Engineer: The target is the putative pterin-4-alpha-carbinolamine dehydratase from Litorimonas taeanensis: METLNPKDVAQDLDGWTGGDDFITKVFRFDDFAQAFGWMTQIAIIADKMDHHPEWFNVYNRVDVTLTTHDAGGVTEKDVTLAKAMEKAAT

The starting nanobody, numbered sequentially, is: EVQLVESGGGLVQPGGSLRLSCVGSGRTVSVNPTGWYRQAPGQEPEFLARIFISGATSYADSVKGRFTISRDLAKSTVYLQMDYLKPEDTAVYYCNAYIVRTQTNAWGQGTQVTVSS

Computed backbone of the complex, before any changes:
Amino acid sequence: METLNPKDVAQDLDGWTGGDDFITKVFRFDDFAQAFGWMTQIAIIADKMDHHPEWFNVYNRVDVTLTTHDAGGVTEKDVTLAKAMEKAAT
Amino acid sequence: EVQLVESGGGLVQPGGSLRLSCVGSGRTVSVNPTGWYRQAPGQEPEFLARIFISGATSYADSVKGRFTISRDLAKSTVYLQMDYLKPEDTAVYYCNAYIVRTQTNAWGQGTQVTVSS
Repeated sequence: METLNPKDVAQDLDGWTGGDDFITKVFRFDDFAQAFGWMTQIAIIADKMDHHPEWFNVYNRVDVTLTTHDAGGVTEKDVTLAKAMEKAAT
Repeated sequence: EVQLVESGGGLVQPGGSLRLSCVGSGRTVSVNPTGWYRQAPGQEPEFLARIFISGATSYADSVKGRFTISRDLAKSTVYLQMDYLKPEDTAVYYCNAYIVRTQTNAWGQGTQVTVSS
């Protein structure tokens, strides 16, 4: 599976940052219900893709890290999930 | 305030082993990707290994099979077990946490590893 340059990937996505082997973004919502509702929408997509984020939620904030462990870096699966996260947050 | 403190560096003969430790303050290790980098004089820092909040690990090709990252969340500590050390592994080893909430890197002070016959 082909890995992508995380910094290049992050440049094409608003608010994402690229590390050496991952991309990350902090999502913020109005309250817990909005944050958790968004997470539920993403969980359905992630389950269908069989590709899941590493994330942490406190109240209205969701800290997201995406990487493809089997590939040892960022792949198109991470980009697809990141775009779904953005679309659902709009 | 995020703090990362490395320990365990030293002088070792080629073929030897060392285990580095990195103690992180508060919830740093449990909620952020945490890992190890090294820097030899005159070179850019090199990524070695990372452990994600899930416990999944990632390694640079240069150290796969020789280095193992692990953690003990109860002690807020990340470890780097380094086996079959070579003179080329001589460097300052840094603990790193990517603080996702602020999208910034936190670094420890570094610990010197010298592999010399």

Analyst: All structures and effects on binding here are computed predictions, not laboratory measurements.

Engineer: What does F52->I/S58->T/V100->Y do? In the binder's CDR2, F52 lies against the target's F22, E54, T65, T67 and H69, and S58 hydrogen-bonds to D21. In CDR3, V100 touches the target's T24 and D63.

Analyst: Predicted affinity decreases sharply, and the binder cannot be placed reliably. Losing the broad ring at 52 may matter, but the mutations cannot be separated.

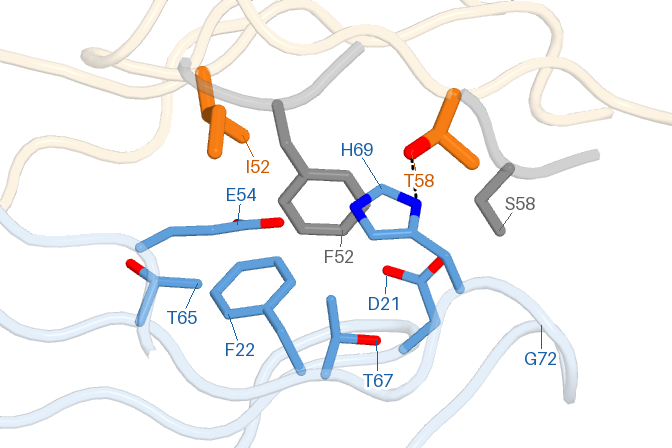
F52->I/S58->T near target D21, F22 and H69, with old side chains gray, new ones orange and target residues blue. Only one of the repeated predictions is pictured each time, with dashes for its possible hydrogen bonds; the discussion ignores those that don't recur across predictions.

Engineer: And R27->Y/R50->F/R101->Y? R27 in CDR1 grazes the target's F56, R50 in CDR2 forms salt bridges with D20 and D21, and R101 in CDR3 sits against R61.

Analyst: A large predicted loss, with no dependable pose. One suspect is phenylalanine at 50, which cannot pair with the aspartates.

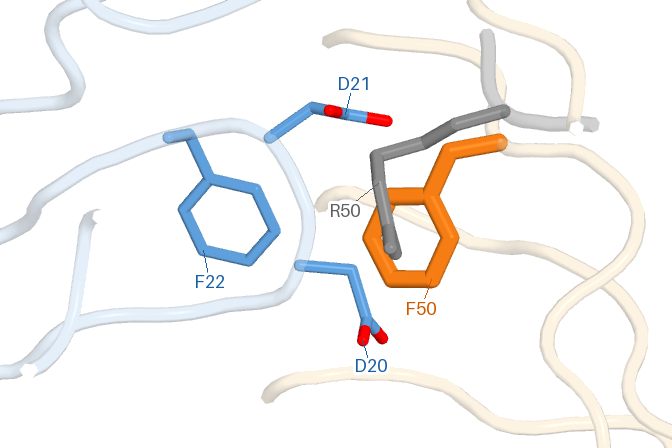
R50->F beside target D20, D21 and F22.

Engineer: What about A56->R/Y98->H/R101->A? A56 in CDR2 touches the target's H69, Y98 in CDR3 covers T17, F22 and T24, and R101 faces the like-charged R61.

Analyst: The modelled interface improves, making this the best design so far. R56 stays against the target's H69, while H98 keeps F22 and hydrogen-bonds to T24. A101 probably relieves repulsion from R61, though no mutation can take sole credit.

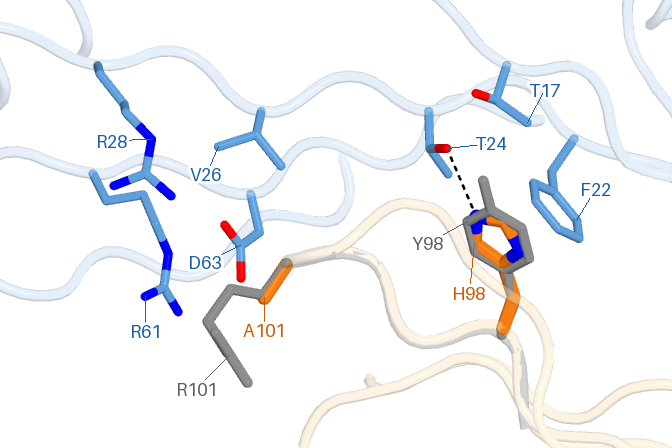
Y98->H/R101->A with target F22, T24 and R61.

Engineer: On that background, Q103->I? This CDR3 glutamine hydrogen-bonds to the target's T17 and the backbone of G15 and T24.

Analyst: It is predicted to be very harmful. Isoleucine merely rests against T17, and lacks the amide that apparently anchors the loop.

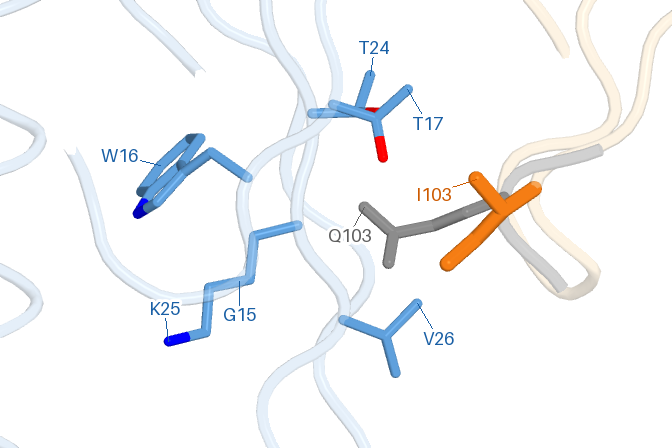
Q103->I near target G15, T17 and T24.

Engineer: How does F52->S/A101->I fare? F52 spans the target's patch around F22, and A101 only brushes V26, R28, R61 and D63.

Analyst: The modelled interface deteriorates badly, leaving no trustworthy placement. Serine probably leaves the ring's space empty, although the bulkier 101 could contribute.

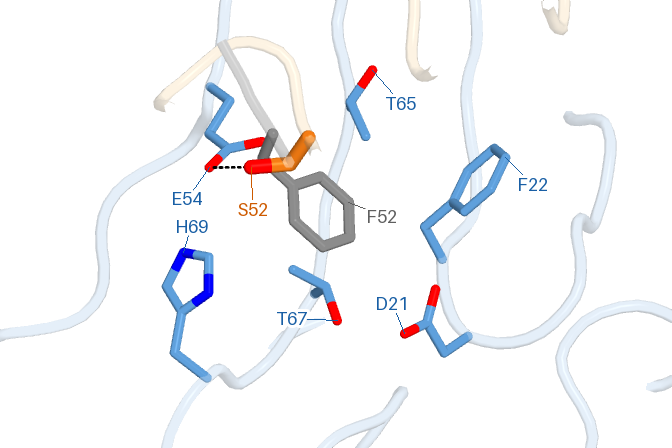
F52->S facing target F22, T65 and H69.

Engineer: Take R56->M/V100->K/A101->T. R56 touches the target's H69, V100 meets T24 and D63, and A101 lies lightly near R61.

Analyst: Predicted affinity falls steeply. M56 keeps the target's H69, K100 trades valine's packing for a hydrogen bond to T65, and T101 finds no lasting partner. Binder V31, S54 and Q103 also lose contacts, suggesting a wider disturbance.

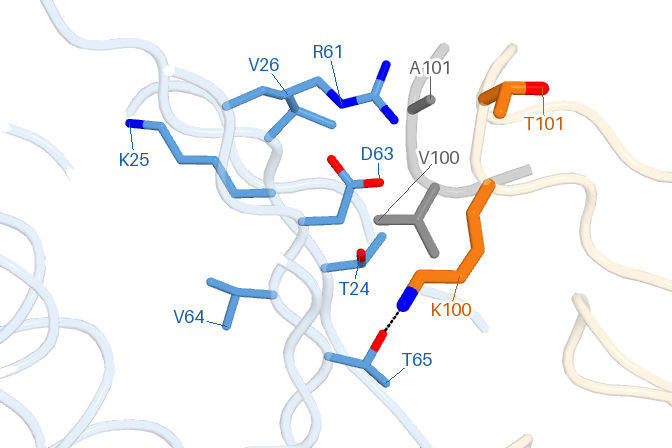
V100->K/A101->T near target T24, D63 and T65.

Engineer: What of S54->T alone? This CDR2 serine hydrogen-bonds to the target's E54 through both backbone and side chain.

Analyst: That is predicted to be deleterious. Threonine keeps those bonds and adds packing against E54, so the contacts don't explain the loss.

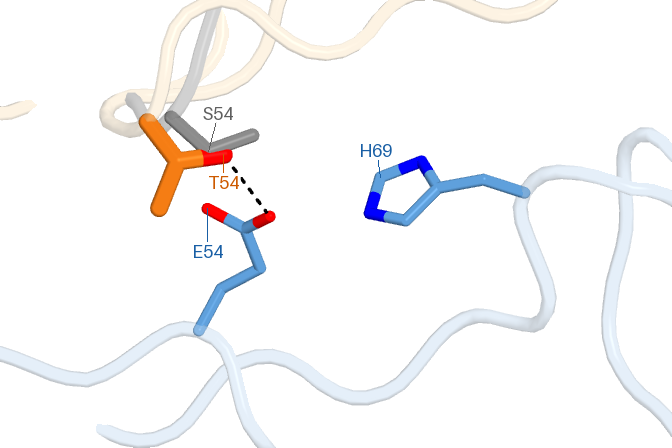
S54->T beside target E54 and H69.

Engineer: And V31->I/F52->Y? V31 in CDR1 touches the target's F56, and F52 covers the patch running from F22 to H69.

Analyst: A predicted gain, so this becomes the best design so far. Both keep their partners, although binder F47 and R50 lose some packing around the target's aspartates. The slightly larger side chains may fit more fully, but either could be responsible.

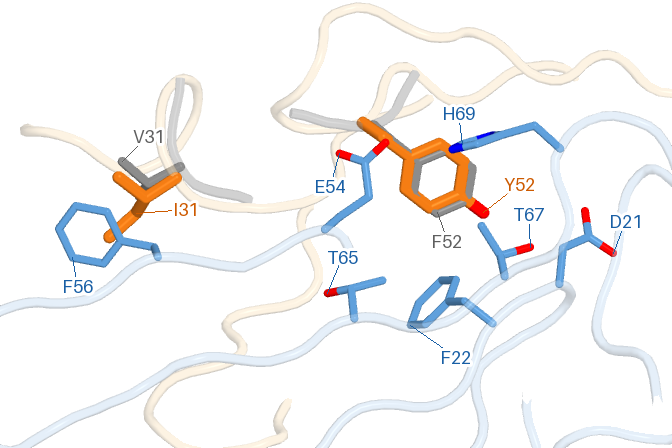
V31->I/F52->Y with target F22, F56 and H69.

Engineer: What happens with S58->R? By now the serine scarcely reaches the target's D21.

Analyst: Predicted affinity increases, and this is now the best design so far. Arginine forms a salt bridge with D21, lies against the target's G72 and hydrogen-bonds to its backbone. Its length and positive charge likely suit this acidic edge.

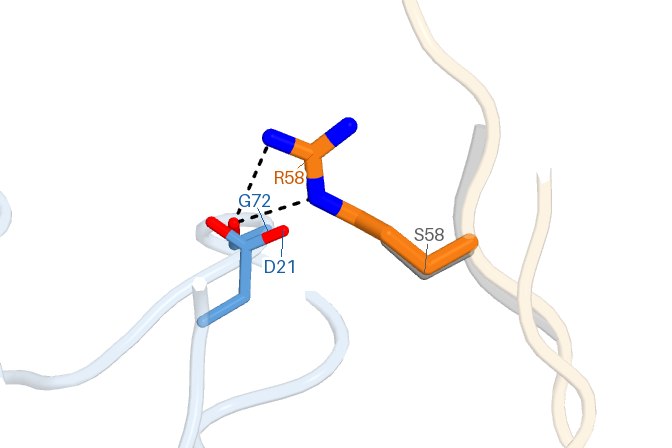
S58->R near target D21 and G72.

Engineer: Consider I31->L/I53->W. I31 touches the target's F56. I53 in CDR2 nestles against E54 and W55, with a backbone hydrogen bond to E54.

Analyst: The pair is predicted to be strongly deleterious. L31 still meets F56, but W53 retains only the backbone bond. Tryptophan may be too bulky to settle where isoleucine does.

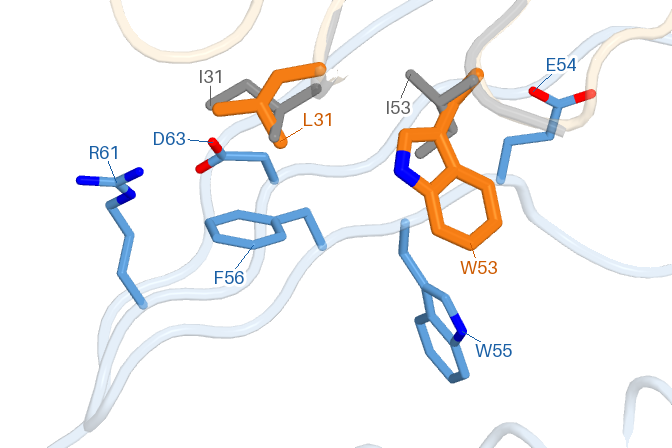
I31->L/I53->W beside target E54, W55 and F56.

Engineer: And A101->G? The alanine now rests against the target's R61.

Analyst: The predicted loss is large. Glycine gains a backbone hydrogen bond to the target's T24, but the R61 contact goes and binder H98 lets go of T24. Removing the methyl group probably lets CDR3 rearrange.

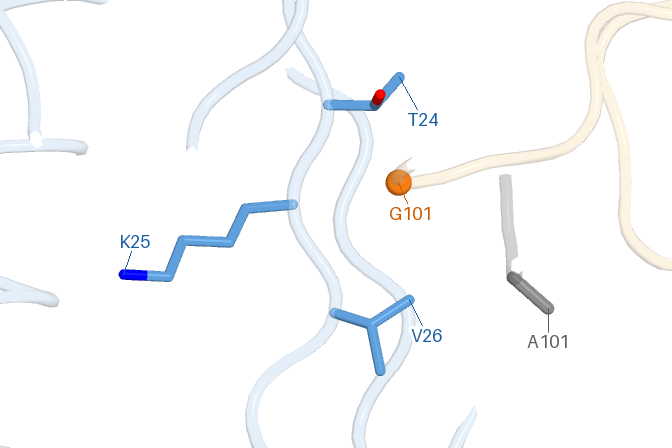
A101->G near target T24, K25 and V26, with the old binder overlaid on the new pose.

Engineer: How about R56->S/H98->Y/A101->R? R56 touches the target's H69 and by now pairs with D70. H98 contacts F22 and hydrogen-bonds to T24, and A101 meets R61.

Analyst: This is predicted to be harmful. Y98 preserves histidine's contacts, but S56 loses the D70 salt bridge and R101 again confronts the target's R61. The charge changes are the likelier causes.

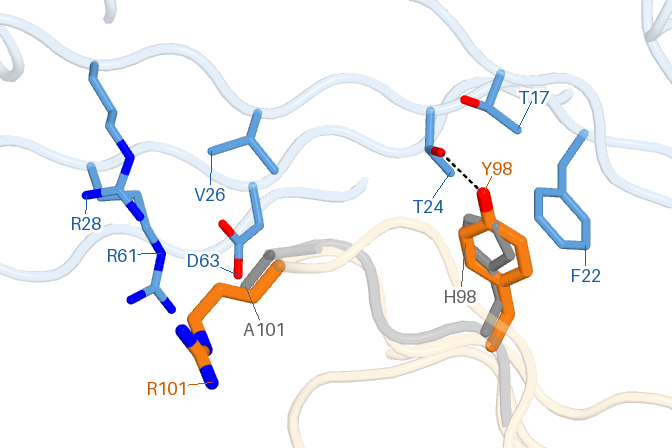
H98->Y/A101->R with target F22, T24 and R61.

Engineer: What does V100->Y/A101->N give? V100 sits against the target's T24 and D63, and A101 against R61.

Analyst: The modelled interface deteriorates greatly. Y100 adds the target's V26 and a hydrogen bond to T65, and N101 bonds to R61. Yet binder I31 leaves F56, R50 loses its D20 salt bridge and I53 its backbone bond. The larger residues may push the binder out of position.

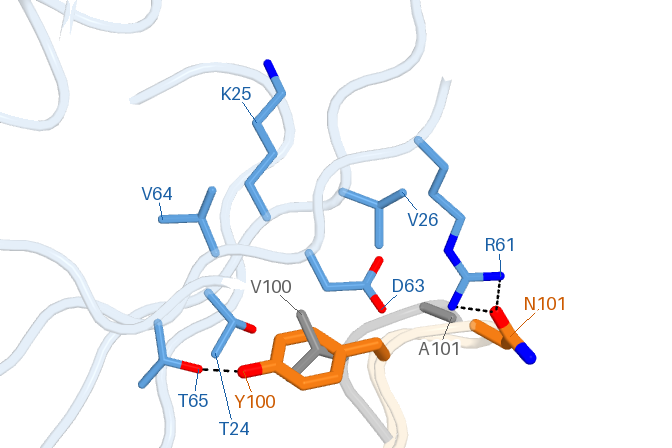
V100->Y/A101->N near target V26, R61 and T65.

Engineer: And R27->K/P33->L in CDR1? R27 just skims the target's F56, and P33 skims T65.

Analyst: Predicted affinity decreases markedly. K27 holds no stable contact. L33 reaches the target's F22 and T65 while binder Y52 loses both, so leucine may be displacing the ring.

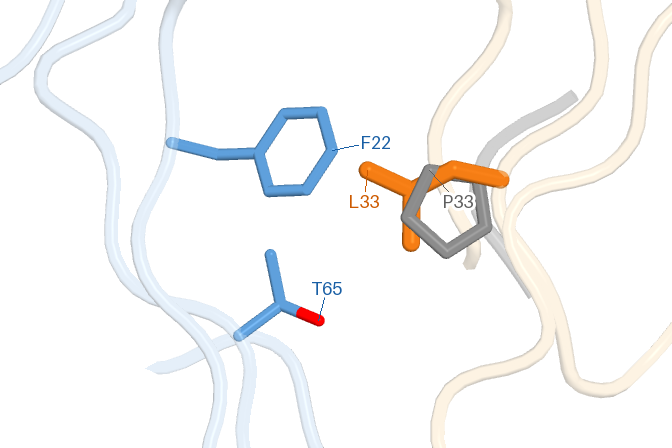
P33->L beside target F22 and T65.

Engineer: What about R50->Y/S54->F/R58->K? R50 pairs with the target's D20 and D21, S54 bonds to E54, and R58 engages D21 and G72.

Analyst: They are predicted to be highly deleterious, and the pose becomes uncertain. Lysine keeps its charge, but the aromatics plausibly cost R50's salt bridges and S54's side-chain bond.

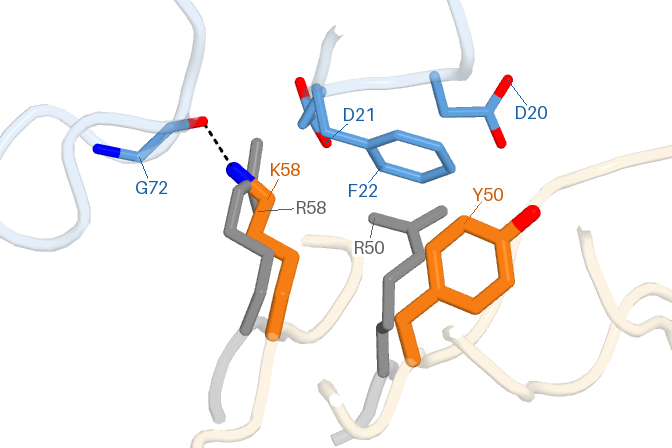
R50->Y/R58->K near target D20, D21 and G72.

Engineer: Take P33->A/I53->W/R56->T. P33 lightly meets the target's T65, I53 fits against E54 and W55, and R56 engages H69 and D70.

Analyst: A heavy predicted loss. A33 has no consistent partner, W53 hardly reaches the target's E54, and T56 keeps H69 without D70. Binder N32 gains a bond to T65, but I31, Y52 and H98 lose contacts. Tryptophan again seems a poor fit, though it never appears alone.

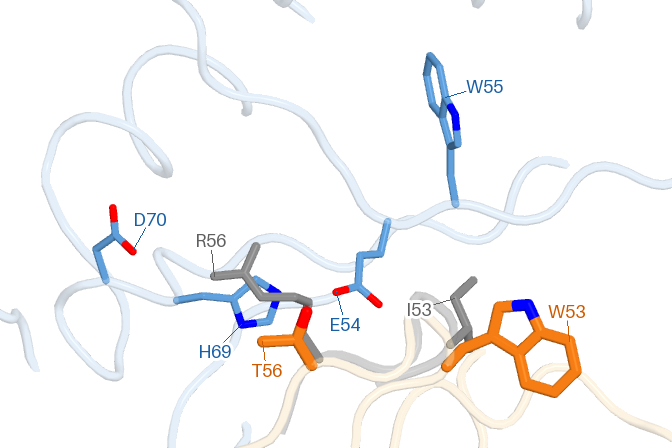
I53->W/R56->T with target E54, W55, H69 and D70.

Engineer: How does Y52->K/R56->G/H98->N do? Y52 covers the target's F22 patch, R56 holds H69 and D70, and H98 meets F22 and T24.

Analyst: Predicted affinity plunges, and no reliable pose emerges. Removing both rings from the target's F22 along with a salt bridge likely leaves too little support.

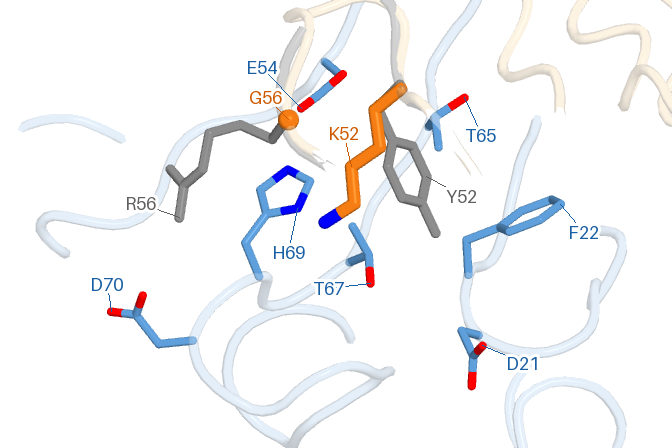
Y52->K/R56->G near target F22, H69 and D70, with the variant overlaid on the earlier design's pose.

Engineer: And I53->T? The isoleucine lies against the target's E54 and W55, with its backbone bonded to E54.

Analyst: The modelled interface deteriorates. Threonine keeps the backbone bond and adds a side-chain bond to E54, but loses the packing. Nonpolar contact appears to be worth more here.

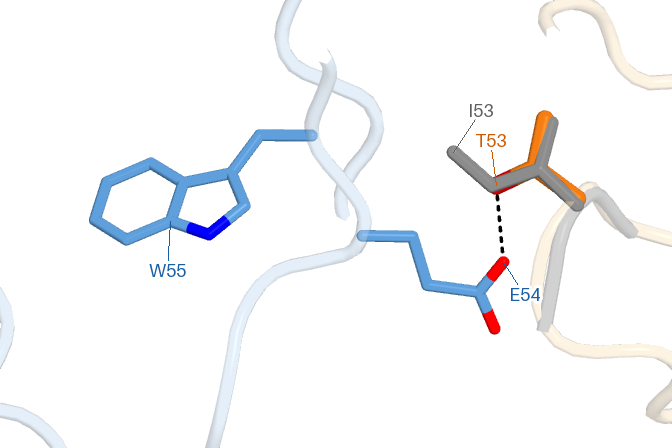
I53->T beside target E54 and W55.

Engineer: Which design is best overall?

Analyst: The one carrying V31->I/F52->Y/A56->R/S58->R/Y98->H/R101->A. It has a confidently modelled interface and is predicted to bind far better than the start: EVQLVESGGGLVQPGGSLRLSCVGSGRTVSINPTGWYRQAPGQEPEFLARIYISGRTRYADSVKGRFTISRDLAKSTVYLQMDYLKPEDTAVYYCNAHIVATQTNAWGQGTQVTVSS

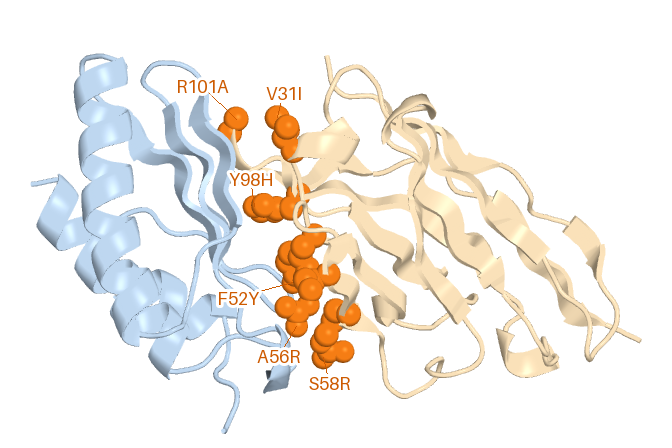
The final complex, with the target pale blue, the binder pale orange and the side chains changed from the start as orange spheres.

Engineer: So what does this target want from a binder?

Analyst: The predictions favor positive charge facing its acidic loops: binder R50 at D20 and D21, R58 at D21, and R56 at D70, with R58 the only one shown to help by itself. Framework Y37 adds a hydrogen bond to D20.

They favor rings against the target's F22, from binder Y52 and H98, and medium nonpolar side chains at I31 and I53, meeting the target's F56 and W55. Binder S54 supplies a small hydroxyl for the target's E54, and Q103 an amide for T17 and the nearby backbone. Near the target's D63 and R61, compact V100 and A101 fare best.

The single mutations argue against glycine at binder position 101, threonine at 53 or 54, and isoleucine at 103. Combined mutations also suggest avoiding positive charge opposite the target's R61, extra bulk at binder positions 33, 53 and 100, and loss of the ring at 52 or the arginine at 50. A new hydrogen bond often brings no predicted gain when existing packing is lost.